# Fitting a minibinder to a YhcH/YjgK/YiaL family protein

A tyrosine stood out in one loop of the target, an aromatic ring following a run of charged residues. The target was a bacterial YhcH/YjgK/YiaL family protein, and its partner was a 74-residue minibinder. Every structure and binding outcome here was computed by a prediction model rather than measured.

Target sequence: MIIGSLKDTQRIALFHPLFETLFDFLTNNDLADIQLGKTELLENKLYIICSVLEKGASREQLLEGHRKYIDVHILLEGKETIGWTPLSKALCKQKDYDEAKDYLLYADTPSVFIDVNPGEFVIVYPEDLHAPGIGDGKIRKLVAKVLLDS

Starting binder: SKLAELLGGNVVFEPGEPLTFYVWADGKLYEIEIKEPVENSEEVIEKLEEKLKEAGVENPESVFIPSSSPIFLV

Each round made one or more replacements in the parent, the best design up to that point.

## The binder's loop and neighboring strands

Under S67I, in round 1, predicted affinity went down. The binder's Ser67, in the loop between strands 4 and 5, had hydrogen-bonded to the target's Glu64 and Asp71. Isoleucine kept a backbone bond to Glu64 and lay against Glu64, His73, Pro132 and Val143, apparently a poor exchange for the hydroxyl's bonds.

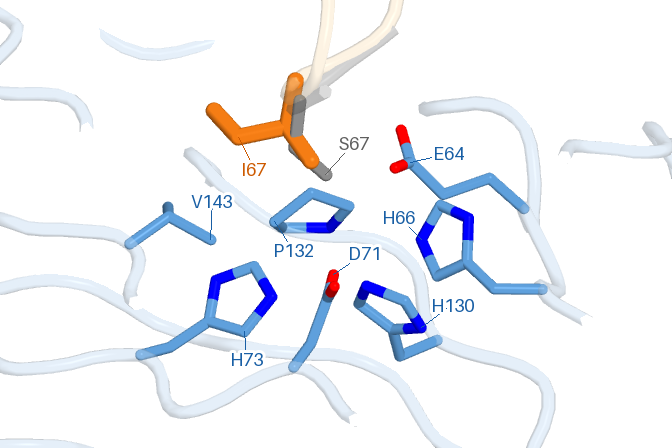
S67I, with the old side chain gray, the new one orange, and target residues including Glu64, Asp71 and His73 blue. Here and below, any dashes link polar atoms that lie close in one sampled model; the text follows the consensus of the predictions, so the two can differ.

Benchmarked against the parent, round 2's variant with T20V, E33Y, F64L and S69D ranked lower for predicted binding. Binder strand positions 20 and 33 lost a hydrogen bond and a salt bridge to the target's Lys101, although the new Asp69 paired with that lysine. The binder's Leu64 no longer reached target Leu105, and the pose shifted. No single replacement could be blamed.

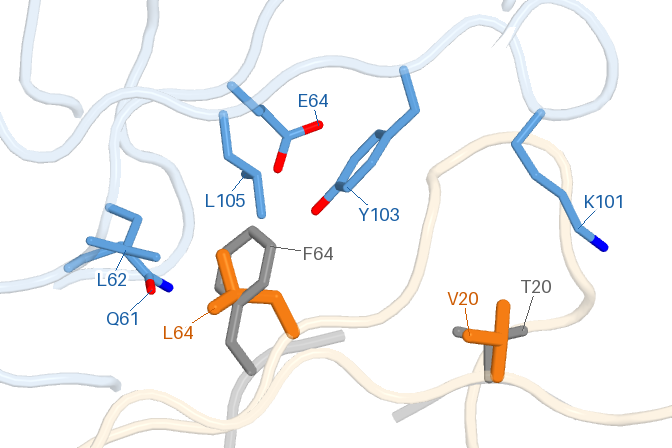
F64L and T20V, with target Gln61, Leu62, Lys101 and Leu105.

Predicted affinity after Y22R, in round 3, was reduced. Tyr22, on binder strand 2, had rested against the target's Lys95, Leu105 and loop tyrosine, Tyr103, which it also hydrogen-bonded. Arginine instead formed a salt bridge with target Glu64, and the binder moved, its Phe64 and Pro66 losing earlier contacts. The ring probably helped seat this whole patch.

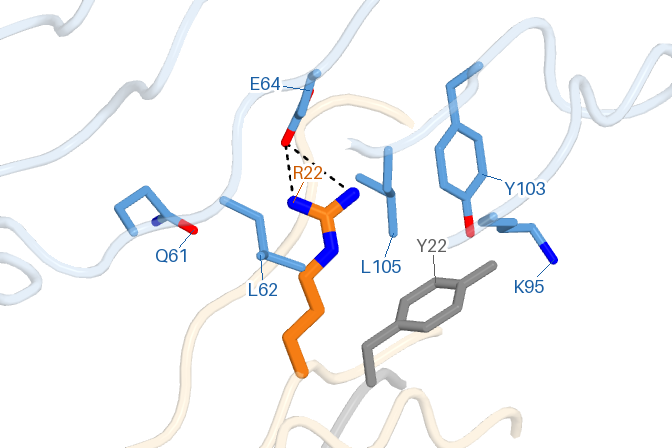
Y22R, with target Glu64, Lys95, Tyr103 and Leu105.

Carrying S67A, round 4's modelled complex appeared less stable than the parent's. Alanine touched target Pro132 and kept the backbone bond but, like isoleucine, lost the side-chain bonds to Glu64 and Asp71. Both results suggested a need for a polar group here.

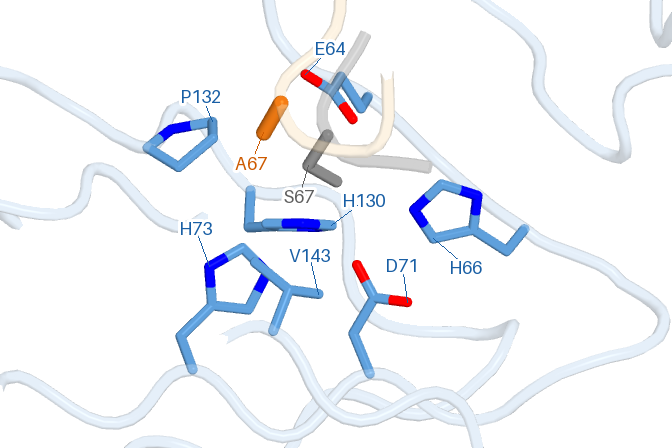
S67A, with target Glu64, Asp71 and Pro132.

In round 5, L29M, F64M, P66K and F72L were flagged for a large predicted affinity loss. The original residues had covered much of the target's nonpolar surface, including Ile49, Leu62, Tyr103 and Leu105. The variant could not be placed reliably, leaving each replacement's share unknown.

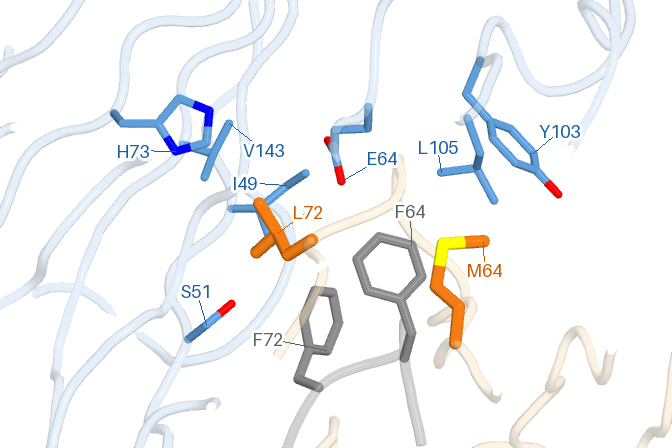
F64M and F72L, with target Ile49, Ser51, Tyr103 and Leu105.

Under P66E, in round 6, predicted affinity fell sharply. The binder's Pro66 had leaned on target Tyr103, and with glutamate no dependable pose emerged. Proline may have both stiffened the loop and offered the ring a nonpolar partner.

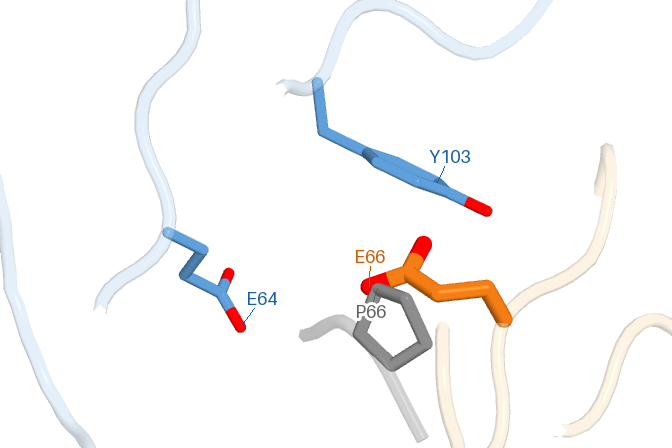
P66E laid onto the parent's pose, with target Glu64 and Tyr103.

Against the parent, round 7's S67D variant ranked higher for predicted binding. Aspartate kept the backbone bond, hydrogen-bonded to the target's His66, His73 and His130, and formed a salt bridge with Lys145. These partners suit a carboxylate and apparently outweighed repulsion from the target's nearby Glu64 and Asp71. S67D was carried forward, the first change to the parent.

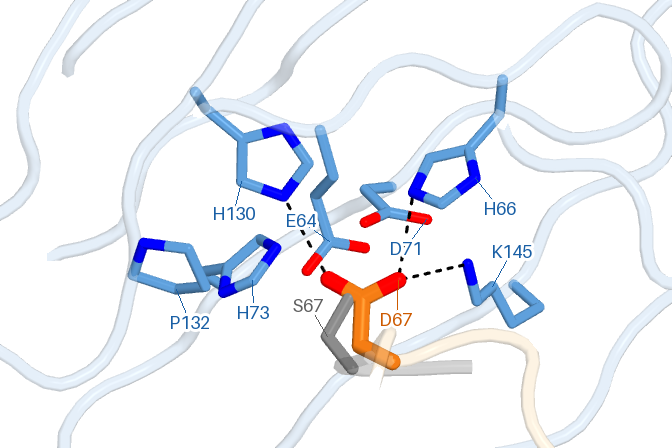
S67D, with target His66, His73, His130 and Lys145.

## The histidine pocket and its surroundings

Predicted affinity after L73V, in round 8, was essentially unchanged. On binder strand 5, both residues made a backbone-to-backbone hydrogen bond with target Val52 and touched Leu53, so the shorter side chain seemed to do the same job. The parent kept its leucine.

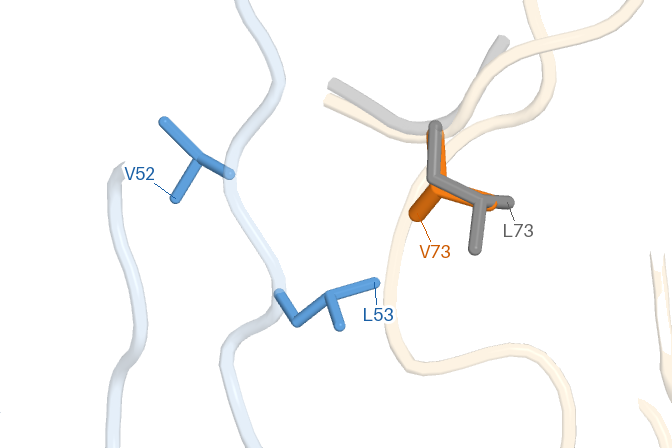
L73V, with target Val52 and Leu53.

With D67Y, round 9's modelled complex appeared far less stable than the parent's. Tyrosine retained the backbone bond and met target Pro132, but gave up the histidines and Lys145. A bulky neutral ring evidently could not stand in for a compact acid.

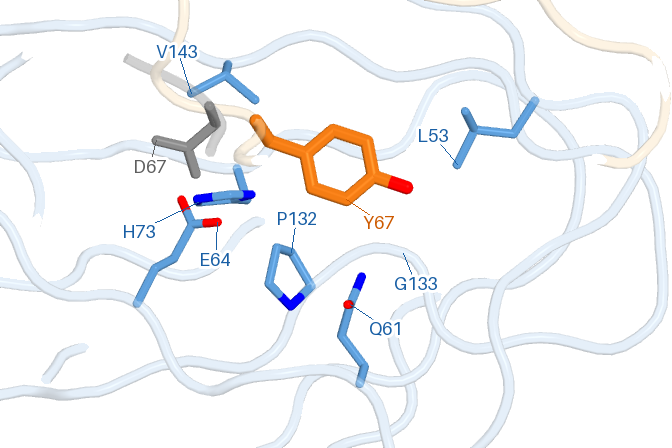
D67Y, with target Glu64, His73 and Pro132.

Round 10's E31K drew a flag for a steep drop in predicted affinity. Glu31, on binder strand 3, had formed a salt bridge with target Lys95. Reversing its charge plausibly turned attraction into repulsion, though there was no trustworthy pose to confirm it.

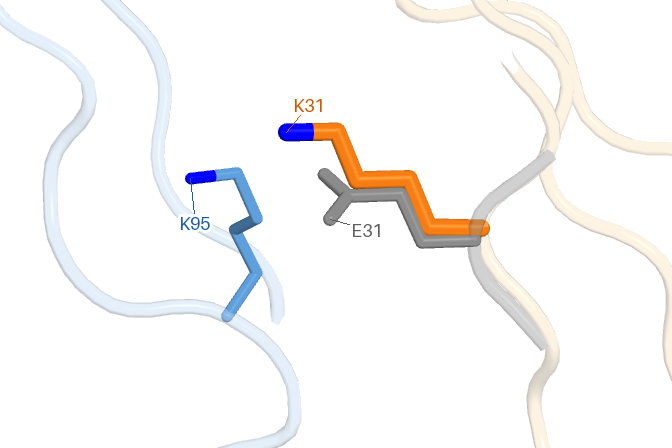
E31K, with target Lys95.

Under S68N, in round 11, predicted affinity went up. The binder's loop residue Ser68 had hydrogen-bonded to the target backbone at Lys101 and Asp102. Asparagine kept the Lys101 bond and reached Lys145, while the binder's Phe72 picked up target Leu36. The longer polar side chain may have filled the pocket's edge better. S68N joined the parent.

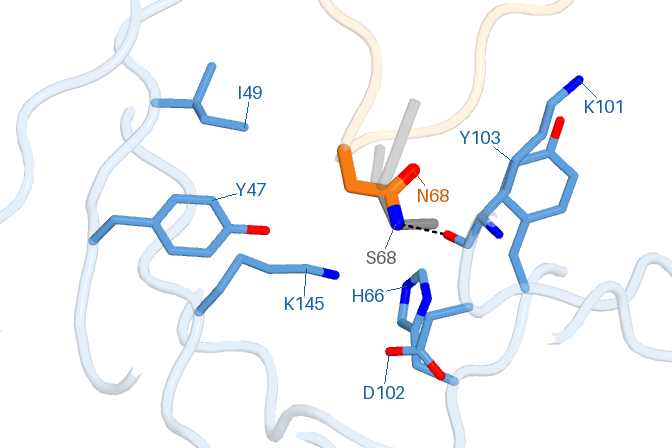
S68N, with target Lys101, Asp102 and Lys145.

Compared with that parent, round 12's D67E variant ranked far lower for predicted binding. Glutamate still bonded to target His73 and His130, but lost His66 and the backbone bond to Glu64, and paired with Lys141 instead of Lys145. The binder's Asn68 also left Lys145. The charge was identical, so one extra methylene probably spoiled the geometry.

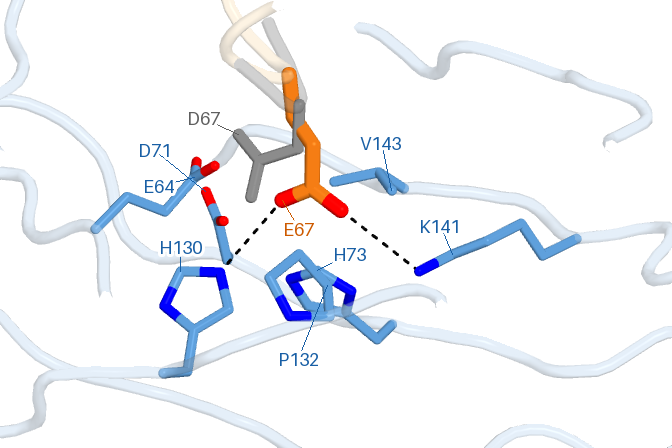
D67E, with target His73, His130 and Lys141.

Predicted affinity after D67A, in round 13, was greatly reduced. At this position only the backbone bond to target Glu64 survived. Relieving the repulsion between acids apparently did not make up for losing the histidines and Lys145.

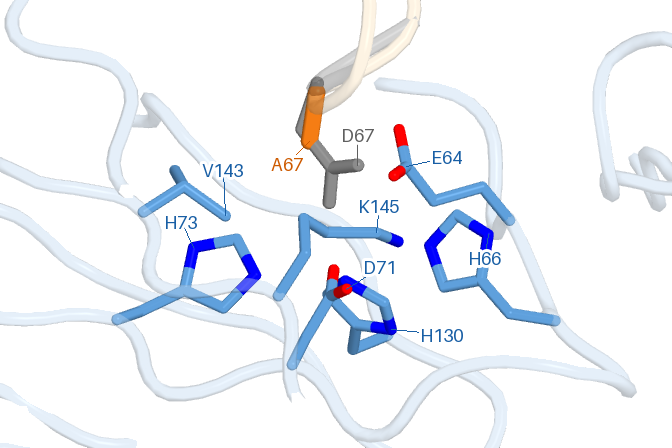
D67A, with target Glu64, His66, His73, His130 and Lys145.

## Across the strands and pocket

Carrying V12M, W24K, I71V and L73V, round 14's modelled complex appeared more stable than the parent's. Met12, on binder strand 1, reached target Leu36, whereas valine had made no lasting contact. On strand 2, Lys24 traded tryptophan's packing against target Leu62 and Ala107 for a salt bridge with Glu60. Binder position 71 still had no steady partner. Leu73 had touched target Leu36 and Val52 in this parent, while Val73 bonded to Val52's backbone and met Leu53.

Elsewhere, the binder's Gly8 gained a backbone bond with target Glu54, and its Glu14 a salt bridge with target Lys38. All four replacements were carried forward. None could take individual credit, and L73V alone had made little difference in an earlier parent.

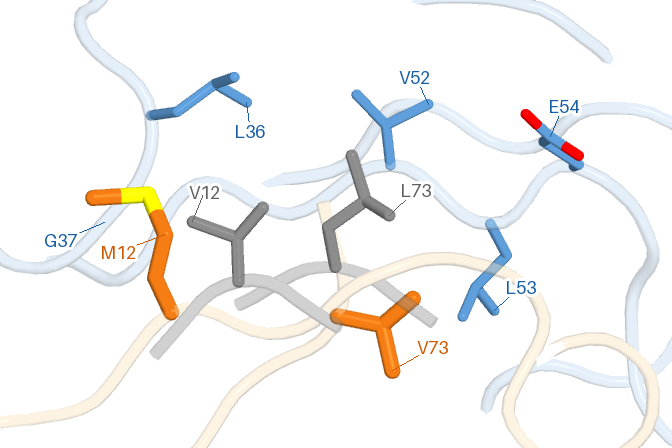
L73V and V12M, with target Leu36, Val52 and Leu53.

In round 15, D67K was flagged for a large predicted affinity loss. Aspartate's network of bonds gave way to a complex with no reliable pose. Lysine was probably too long for the pocket, and its charge ill suited to the target's Lys145.

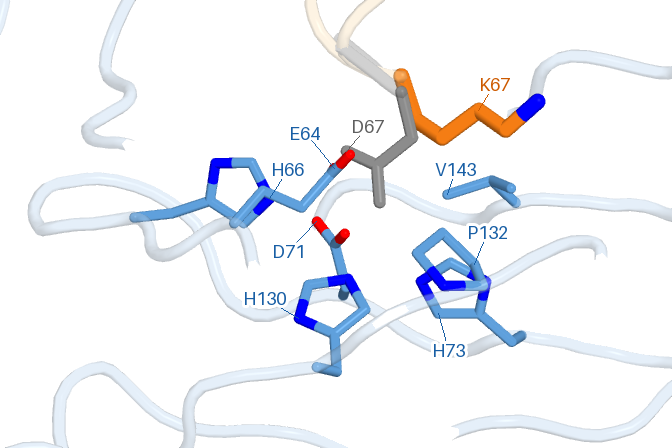
D67K, with target Glu64, His66, His73 and His130.

Under L7K, M12G, Y22K and F72M, in round 16, predicted affinity dropped steeply. Leu7, in the binder's first helix, had only grazed target Leu53, but Met12 and Phe72 had covered the target's Leu36, Gly37 and Ile49, and Tyr22 its Tyr103 patch. The new pose was too uncertain to interpret. Losing Tyr22 had hurt before, though its effect was not isolated here.

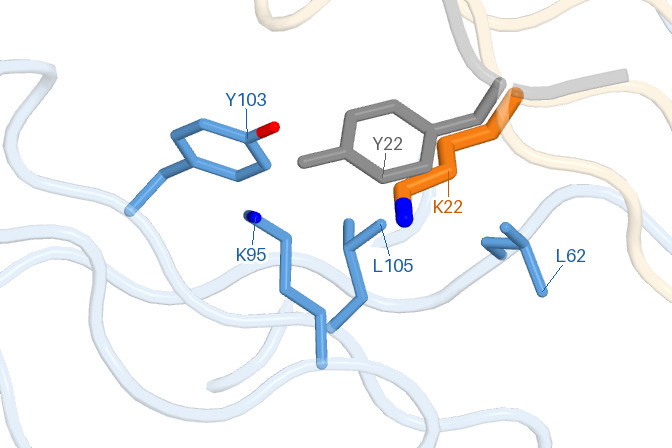
Y22K, with target Leu62, Lys95, Tyr103 and Leu105.

Benchmarked against the parent, round 17's variant with E14V, L29Y, E33R and D67H ranked far lower for predicted binding. It removed the acids that had paired with target Lys38, Lys101 and Lys145, and put a larger ring where leucine had met target Leu62 and Gln94. Lost charge pairing was a plausible cause, but no credible pose was available to check.

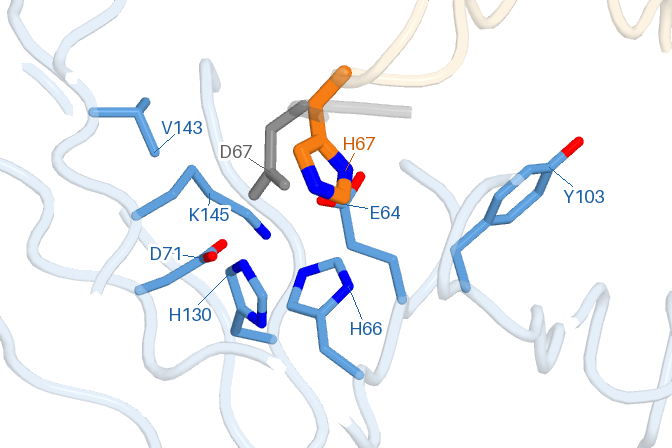
D67H, with target Glu64, His66, His130 and Lys145.

## What the target wanted

The best design came from round 14 and carried V12M, W24K, S67D, S68N, I71V and L73V. It ranked far above the start for predicted binding, and its interface was modelled with confidence.

Final binder: SKLAELLGGNVMFEPGEPLTFYVKADGKLYEIEIKEPVENSEEVIEKLEEKLKEAGVENPESVFIPDNSPVFVV

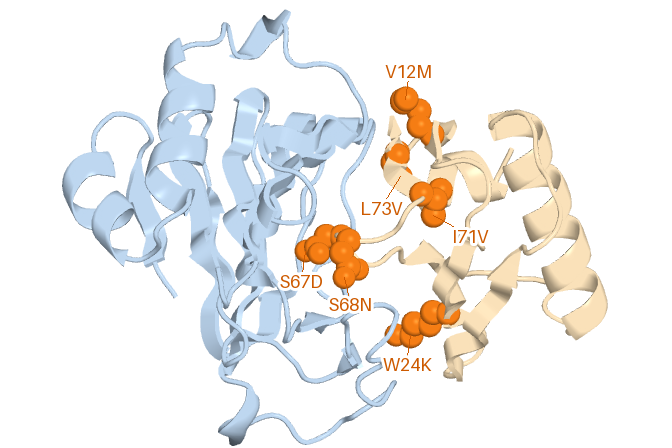
The final complex, with the target pale blue, the binder pale orange and side chains that differ from the start as orange spheres.

The predictions most clearly favored aspartate at binder position 67, facing the target's histidines and Lys145, with asparagine beside it at 68. They also favored the binder's Pro66 and Tyr22 against target Tyr103, and an acid at position 31 opposite target Lys95.

Support for other positions came largely from grouped replacements and was weaker. The preferred binder had nonpolar Leu29 and Phe64 near target Leu62, and Met12, Phe72 and Val73 along the target's Leu36, Ile49 and Leu53. Its Glu14, Lys24 and Glu33 met opposite charges on the target's Lys38, Glu60 and Lys101.

The predictions argued against lysine at binder position 31, a positive side chain in place of Tyr22, and glutamate in place of Pro66. Every substitute tried for Asp67 was disfavored, even glutamate, which suggested that this pocket selected for length as well as charge.